Reshaping a minibinder against a Chryseobacterium TetR-type protein

The binder covered a largely helical surface of an HTH tetR-type domain-containing protein from Chryseobacterium, where aliphatic and aromatic side chains formed a hydrophobic patch bordered by charged residues. All structures and effects on binding described here were predicted by computer, not measured.

Target sequence: MARNVEFSEERAIDKAMEVFWTNGYTATSMRDLTDAMRINSSSLYNTIGDKHTLFIRCLEKYTEQRQQRFLELTQGQASALEQLKDLIKVVTLSIDQTPAACMAIKASFEMAERDPQIHSILKTDAEFSYNQVRGLLERAIAEGQLHNDLDMEATAHYIVNSFTGWYEMYILNKDKKQIQKMGDFLIKTLL

Starting binder, 65 residues: LSRERLRRAATIHAWVFPLPAEVIERVVNGDDDLSDIDDEDARERMKRHAKAMRKVIRRLAELDQ

Computed backbone of the complex, before any changes:
């Protein structure tokens, strides 16, 4: 029966993902990966491939899970404005969790300019996030909770880009209250 | 927090730190019994993620005083 093989590979990918997320692509050794995944190099190569192939698998799983969770976020009965406020609040309240910063953000700065495959995955993920936040803004306007003169494109980009900036500020300052204050400010500017 | 909002917060946390829906369901249902997970590493990972998620949910609840 092959069920446990697929389950074990999925959990091994999760371990590799955390290593790449923590250390970045370049600084991660094959030994770091095989130790975390509890397999030898031959098994890794035969089941998945080289370090780059493994990283692609990790990044795809990361972005696919993100996208699925975001779709679930919008399924509730709460107003779009309540969903958007909670999105902002929970991001700020999560800022000190480890690994620090978003794997997609880290990979973008490390690799996207020079790696077309990484670039394509990350561009798709960024477009998805933008479209979902824009959708929340459109719904909030339709529900009468935000003004219809809002520049939805600029506002959605501003919200998503703010998350990136907050991760950087937290890495530099380690000040959770500063980040929470920025989130409160963002919410106020939407109203 | 209402149950709907608790699930929303857990879901947003699982978006920030991509996690399977199983983690959300265990946290929302208050299920701390991990004996059905026989892989020790998977059990420890689940414990760590569930703890982190509960922490964020508690912070959100405190904010809404």
């Amino acid at each position: 029966m092959a069920r446990n093989v697929e389950f074990s590979e999925e959990r091994a990918i999760d371990k590799a993902m955390e290593v790449f997320w923590t250390n970045g692509y370049t600084a991660t050794s094959m030994r770091d990966l095989t130790d975390a995944m509890r397999i030898n190099s031959s098994s890794l190569y035969n089941t998945i491939g080289d370090k780059h192939t493994l990283f692609i698998r990790c990044l795809e799983k990361y972005t696919e899970q993100r996208q699925q969770r975001f779709l679930e976020l919008t399924q509730g009965q709460a107003s779009a404005l309540e969903q958007l406020k909670d999105l902002i609040k929970v991001v700020t309240l999560s800022i000190d969790q480890t690994p620090a910063a978003c794997m997609a953000i880290k990979a973008s700065f490390e690799m996207a300019e020079r790696d077309p495959q990484i670039h394509s995955i990350l561009k798709t993920d960024a477009e998805f996030s933008y479209n979902q936040v824009r959708g929340l803004l459109e719904r909030a306007i339709a529900e009468g909770q935000l003004h219809n003169d809002l520049d939805m494109e600029a506002t959605a980009h501003y919200i998503v880009n703010s998350f990136t900036g907050w991760y950087e500020m937290y890495i530099l300052n380690k000040d959770k209250k500063q980040i929470q204050k920025m989130g409160d400010f963002l919410i106020k500017t939407l109203l | 927090l209402s149950r709907e909002r608790l699930r929303r917060a857990a879901t947003i946390h699982a978006w920030v730190f991509p996690l399977p829906a199983e983690v959300i369901e265990r946290v929302v249902n208050g299920d701390d019994d991990l004996s059905d997970i026989d892989d020790e590493d998977a059990r420890e990972r689940m414990k760590r993620h569930a703890k982190a998620m509960r922490k964020v949910i508690r912070r959100l609840a405190e904010l809404d005083q």

The binder's first helix laid I12 and W15 on that patch, while its R5 and R8 paired with target D86. Its third helix stretched from target K15 and E18 to target L93. Each step altered the parent sequence, meaning the best design up to that point.

1. P18T and L19H, in the loop after the binder's first helix, were together predicted to diminish binding greatly. In the parent sequence, P18 had rested against target W21, Y62, Q65 and R66, and the L19 backbone had hydrogen-bonded to target R69. The variant could not be placed reliably, and neither change could be blamed alone. Both were dropped.

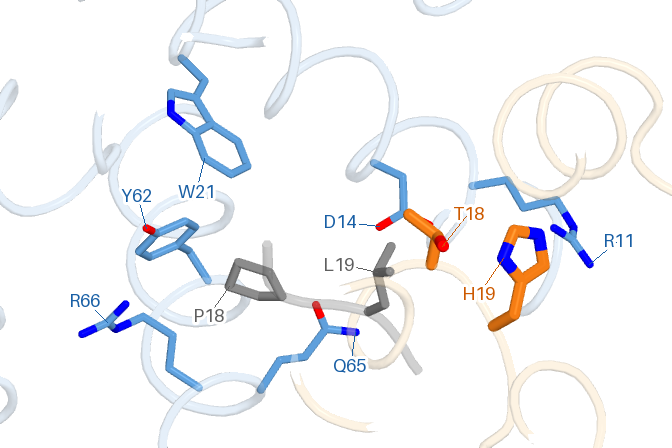
P18T and L19H overlaid on the parent's pose near target W21, Y62, Q65 and R66, with old side chains gray, new ones orange and target residues blue. Throughout, dashed lines are the polar contacts of just the one model drawn; the description keeps to bonds found in a majority of the models.

2. With H13F and V16A in its first helix, the design was predicted to bind better. H13 had touched target Q97, and phenylalanine reached S94 as well. V16 had leaned on target V91, whereas alanine only grazed target W21, Y62 and Y167. Binder F17 also lost target P99. A broader nonpolar contact at 13 or less crowding at 16 may have helped, but their effects were not separated. Both changes entered the parent sequence.

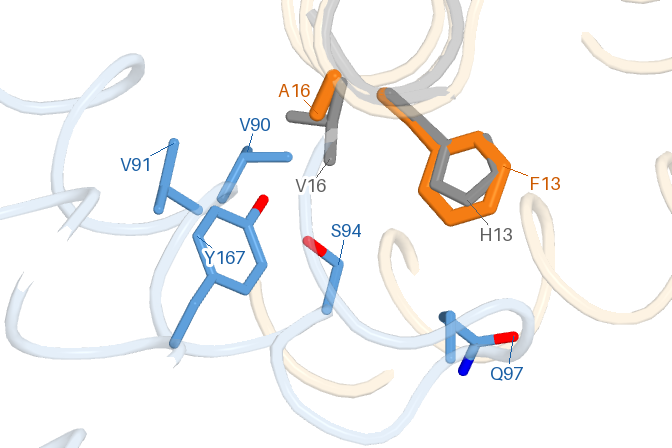
H13F and V16A with target V90, V91, S94, Q97 and Y167.

3. R59Q, in the third helix, left predicted binding about the same. Arginine had formed a salt bridge with target D96 and a hydrogen bond to the target L93 backbone, but sat near the like charge of target K176. Glutamine still touched L93 and hydrogen-bonded to K176, so relief of repulsion may have offset the lost bonds. R59 was retained.

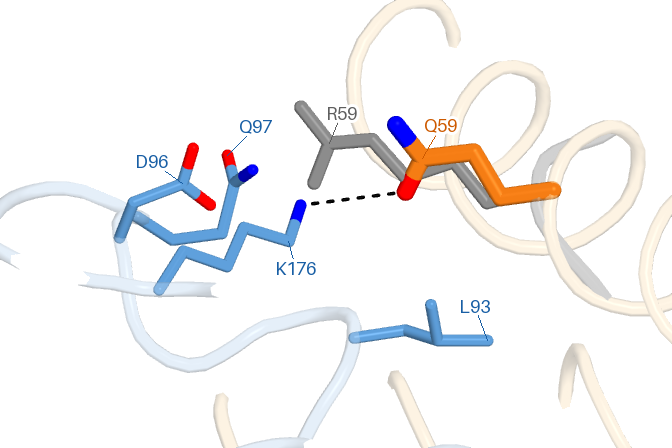
R59Q with target L93, D96, Q97 and K176.

4. A21N, in the second helix, made no appreciable difference to predicted binding. Alanine had only brushed target R69, while asparagine hydrogen-bonded to it. The binder's W15 gained a backbone hydrogen bond to target R66, but its D39 and D41 lost packing against target R11 and K15. Gains and losses apparently balanced, and the change was not kept.

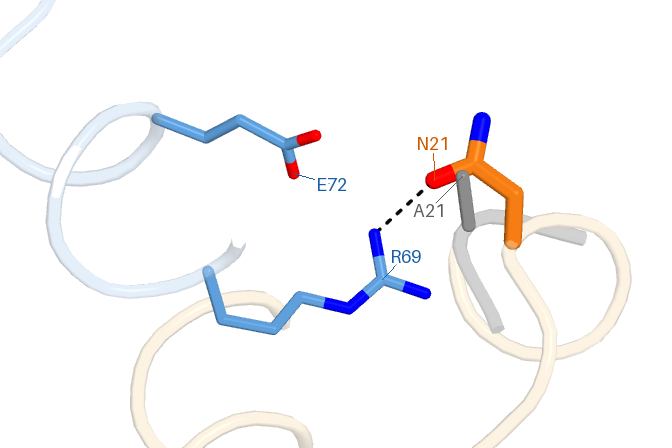
A21N beside target R69 and E72.

5. The loop change P18G was predicted to stabilize the complex. Proline had pressed against target W21, Y62 and R66, whereas glycine made only glancing contacts, and binder F13 lost target Q97. However, binder W15 and A16 gained backbone hydrogen bonds to target R66 and Y62, respectively, and binder R45 packed against target D14. Removing the rigid proline ring probably let the end of the helix settle more comfortably. This variant became the parent sequence.

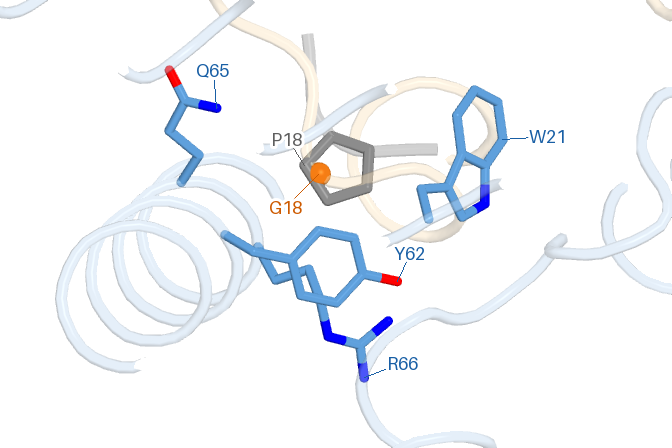
P18G with target W21, Y62, Q65 and R66.

6. L19K, in the same loop, was predicted to bind far worse. The backbone hydrogen bond to target R69 survived, and the only loss was between binder A52 and target Q97, so the contacts did not explain the size of the effect. Leucine may have supported the binder's own fold in a way that a charged lysine could not. L19 stayed.

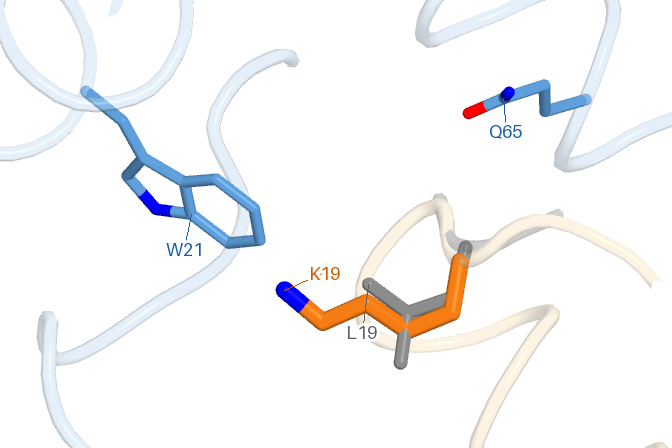
L19K near target W21 and Q65.

7. R5F, early in the first helix, was predicted to destabilize the complex severely. Arginine had lain against target D86 and formed a salt bridge with it, despite the nearby positive charge of target K89. No dependable bound arrangement emerged with phenylalanine, which suggested that this polar site suited a charge better than an aromatic ring. The change was discarded.

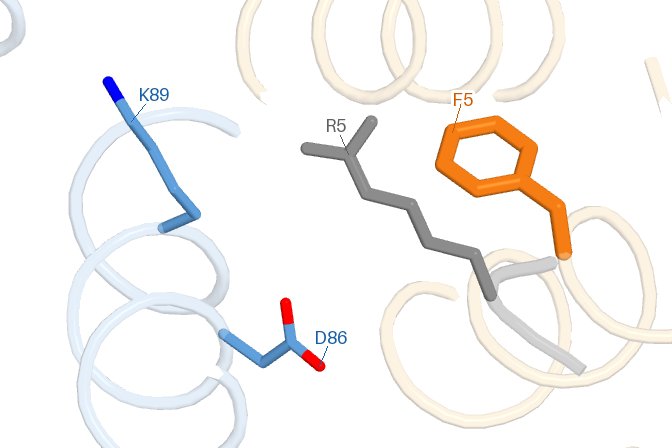
R5F with target D86 and K89.

8. One helical turn along, R8Q was predicted to diminish binding sharply. R8 had stretched across target L73, Q83 and D86, forming a salt bridge with the last. The variant's position on the target was uncertain. Glutamine is shorter and neutral, and probably replaced neither the reach nor the charge of arginine. The parent sequence kept R8.

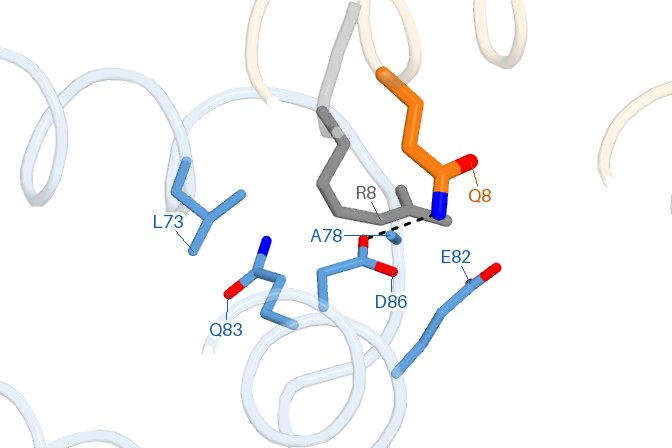
R8Q with target L73, Q83 and D86.

9. With H49R in the third helix, the design was predicted to bind about as well as before. Neither side chain made a persistent contact with the target. Binder R5 and R45 lost packing against target D86 and D14 at little apparent cost, although the R5 salt bridge remained. The change was not carried forward.

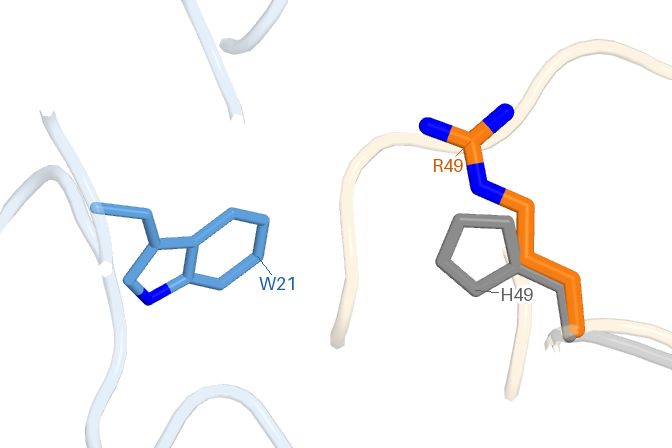
H49R with target W21.

10. D39E, in the loop before the third helix, was predicted to bind much worse. Aspartate had touched target R11 and formed a salt bridge with target K15. Glutamate preserved the charge, yet the variant had no trustworthy placement. The extra methylene may have disturbed the loop or the geometry of the ion pair, a reminder that conservative substitutions can be costly. D39 remained.

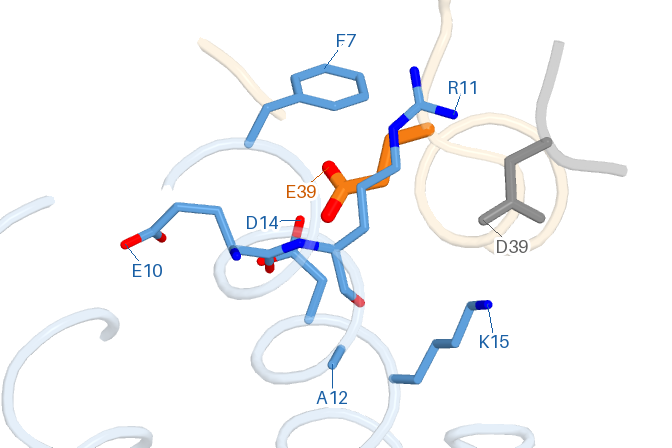
D39E overlaid on the parent's pose near target R11, D14 and K15.

11. A52F, in the third helix, was predicted to destabilize the complex greatly. The alanine methyl group had fitted against target Q97, and with phenylalanine the binder could not be positioned with confidence. There was probably too little room for a ring, and alanine was retained.

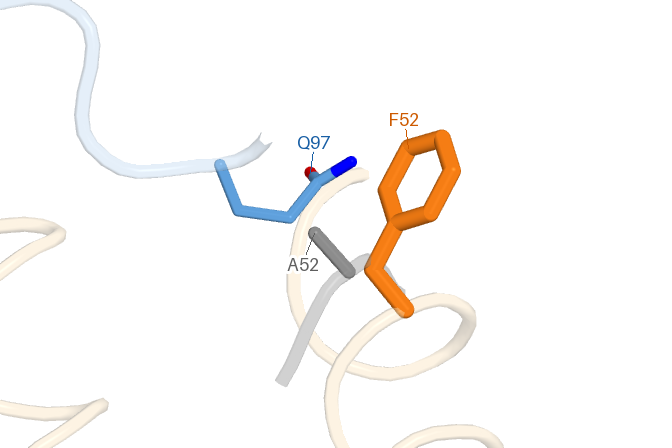
A52F beside target Q97.

12. V56W, a turn further along, was predicted to diminish binding by a wide margin. Valine had nestled against target L93, S94 and Q97. Tryptophan touched target S94, D96 and Q97 and hydrogen-bonded to Q97, but gave up L93. Binder R5 and A52 also lost packing against target D86 and Q97. The bulky indole may have displaced the helix, outweighing its new bond. V56 stayed.

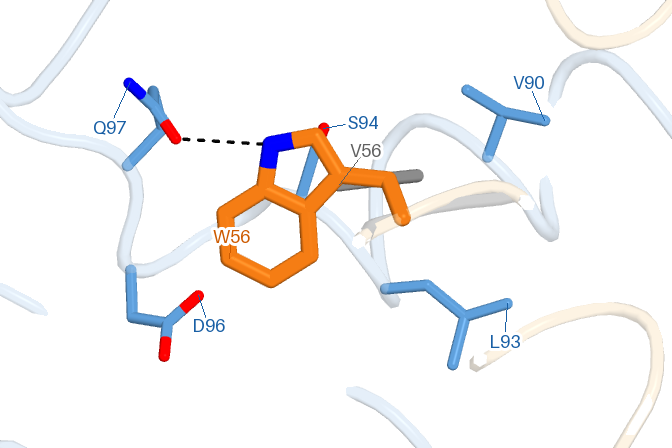
V56W with target L93, S94, D96 and Q97.

13. With A9G in the first helix, the design was predicted to bind far worse. Alanine had scarcely reached target V90, and glycine made no lasting contact. Binder R5 and R8 both lost packing against target D86, as did binder A52 against target Q97. Glycine favors helices much less than alanine does, so it may have loosened this segment. The change was dropped.

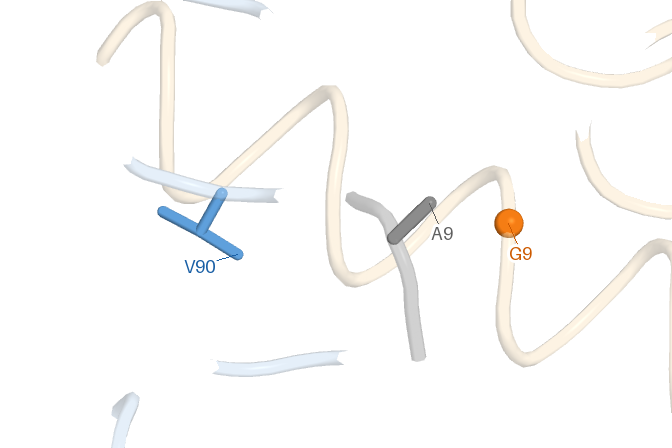
A9G near target V90.

14. D39Y in the loop and R59E in the third helix were jointly predicted to destabilize the complex severely. Binder D39 and R59 had formed salt bridges with target K15 and D96, respectively, and the variant had no reliable bound position. Tyrosine removed one charge, while glutamate reversed the other and may have repelled D96. Their shares of the loss were unknown, and neither was kept.

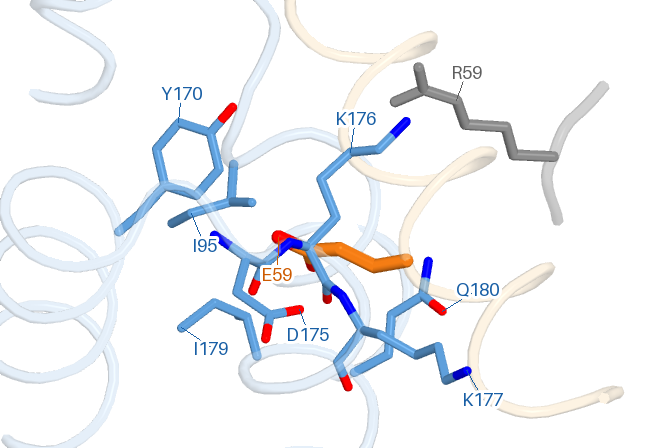
R59E overlaid on the parent's pose near target I95, D175, K176 and K177.

15. K55H and V56H, neighbors in the third helix, were predicted to diminish binding. K55 had only skimmed target Q97, and H55 held no regular contact. H56 hydrogen-bonded to target Q97 and the L93 backbone, but of valine's packing partners it kept only S94. Target Q97 gained binder F13 and lost binder A52. Polar bonds may have been a poor exchange for valine's nonpolar fit, though K55H could also have contributed. Both were set aside.

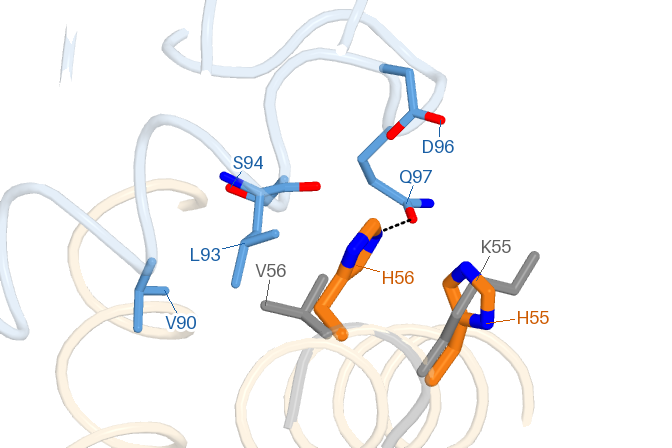
K55H and V56H with target L93, S94, D96 and Q97.

16. G18A, in the loop after the first helix, left predicted binding essentially unchanged. Alanine packed against target Y62 and R66, which glycine had hardly touched. The backbone hydrogen bond from binder A16 to target Y62 disappeared, as did packing by binder R5 and A52 against target D86 and Q97. This suggested that the gain in step 5 owed more to removing proline than to glycine itself or that one bond. G18 was retained.

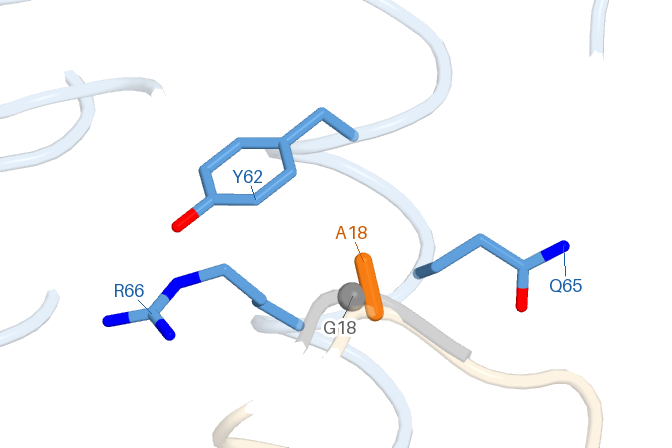
G18A with target Y62, Q65 and R66.

17. W15Q, in the first helix, was predicted to bind far worse. Tryptophan had lodged among target R66, F70, L87, V91 and F163, with a backbone hydrogen bond to R66. The glutamine variant found no convincing placement, probably because a smaller, polar side chain could not fill this mostly hydrophobic pocket. W15 stayed.

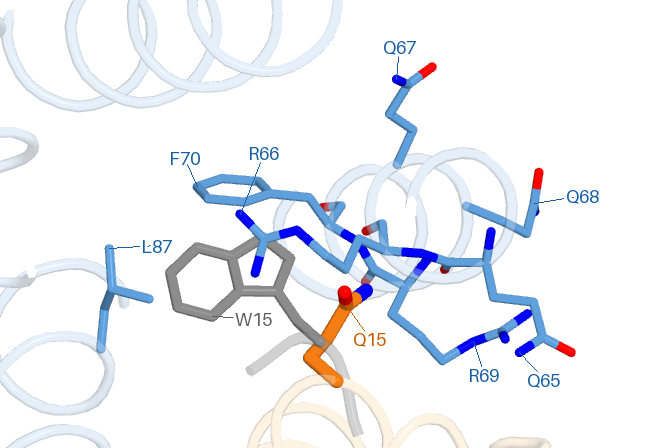
W15Q overlaid on the parent's pose near target R66, F70 and L87.

18. The loop changes L19Y and D39W were together predicted to diminish binding greatly. The L19 backbone had bonded to target R69, and D39 had engaged target R11 and K15, but the variant's contacts could not be assigned reliably. Both positions had already proved sensitive on their own, so either large ring could have been responsible. Neither was adopted.

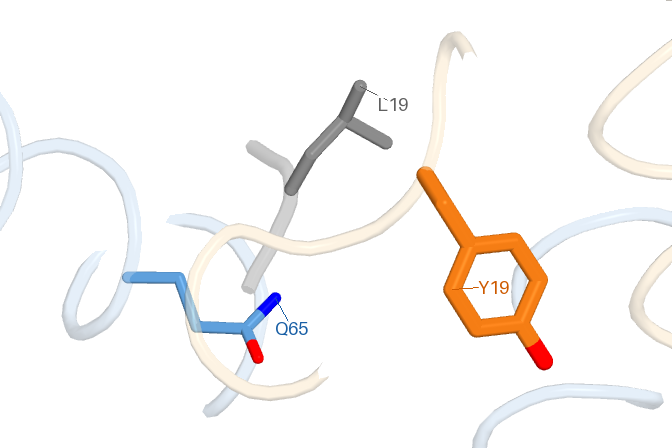
L19Y overlaid on the parent's pose near target Q65.

The best design overall came from step 5. It carried H13F, V16A and P18G and was predicted to bind far better than the starting binder.

Final sequence: LSRERLRRAATIFAWAFGLPAEVIERVVNGDDDLSDIDDEDARERMKRHAKAMRKVIRRLAELDQ

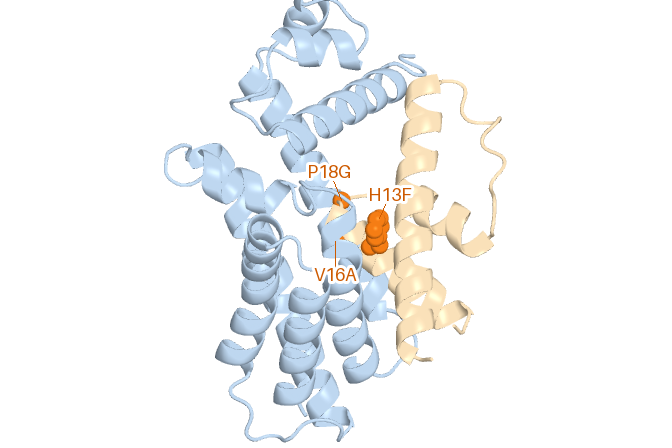
The final complex, with the target pale blue, the binder pale orange and the side chains changed by H13F, V16A and P18G as orange spheres.

The predictions favored a binder whose first helix covered the target's hydrophobic patch, with a large aromatic at 15 among target F70, L87, V91 and F163, and arginines at 5 and 8 paired with target D86. Binder I12 and F17 added nonpolar contacts but were never varied. Phenylalanine at 13 and alanine at 16 were favored as a pair. The following loop did best with a small residue, glycine or alanine, at 18 and leucine at 19.

Elsewhere on the binder, the predictions favored a short acidic side chain at 39, facing target R11 and K15, and compact nonpolar ones at 52 and 56, facing the target stretch from L93 to Q97. Position 59 accepted arginine or glutamine, while the changes tried at 21 and 49 offered no advantage. The predictions argued against glycine at 9, bulky rings at 52 or 56, lysine at 19, a longer acid at 39, and giving up either the tryptophan anchor or the positive charges beside target D86.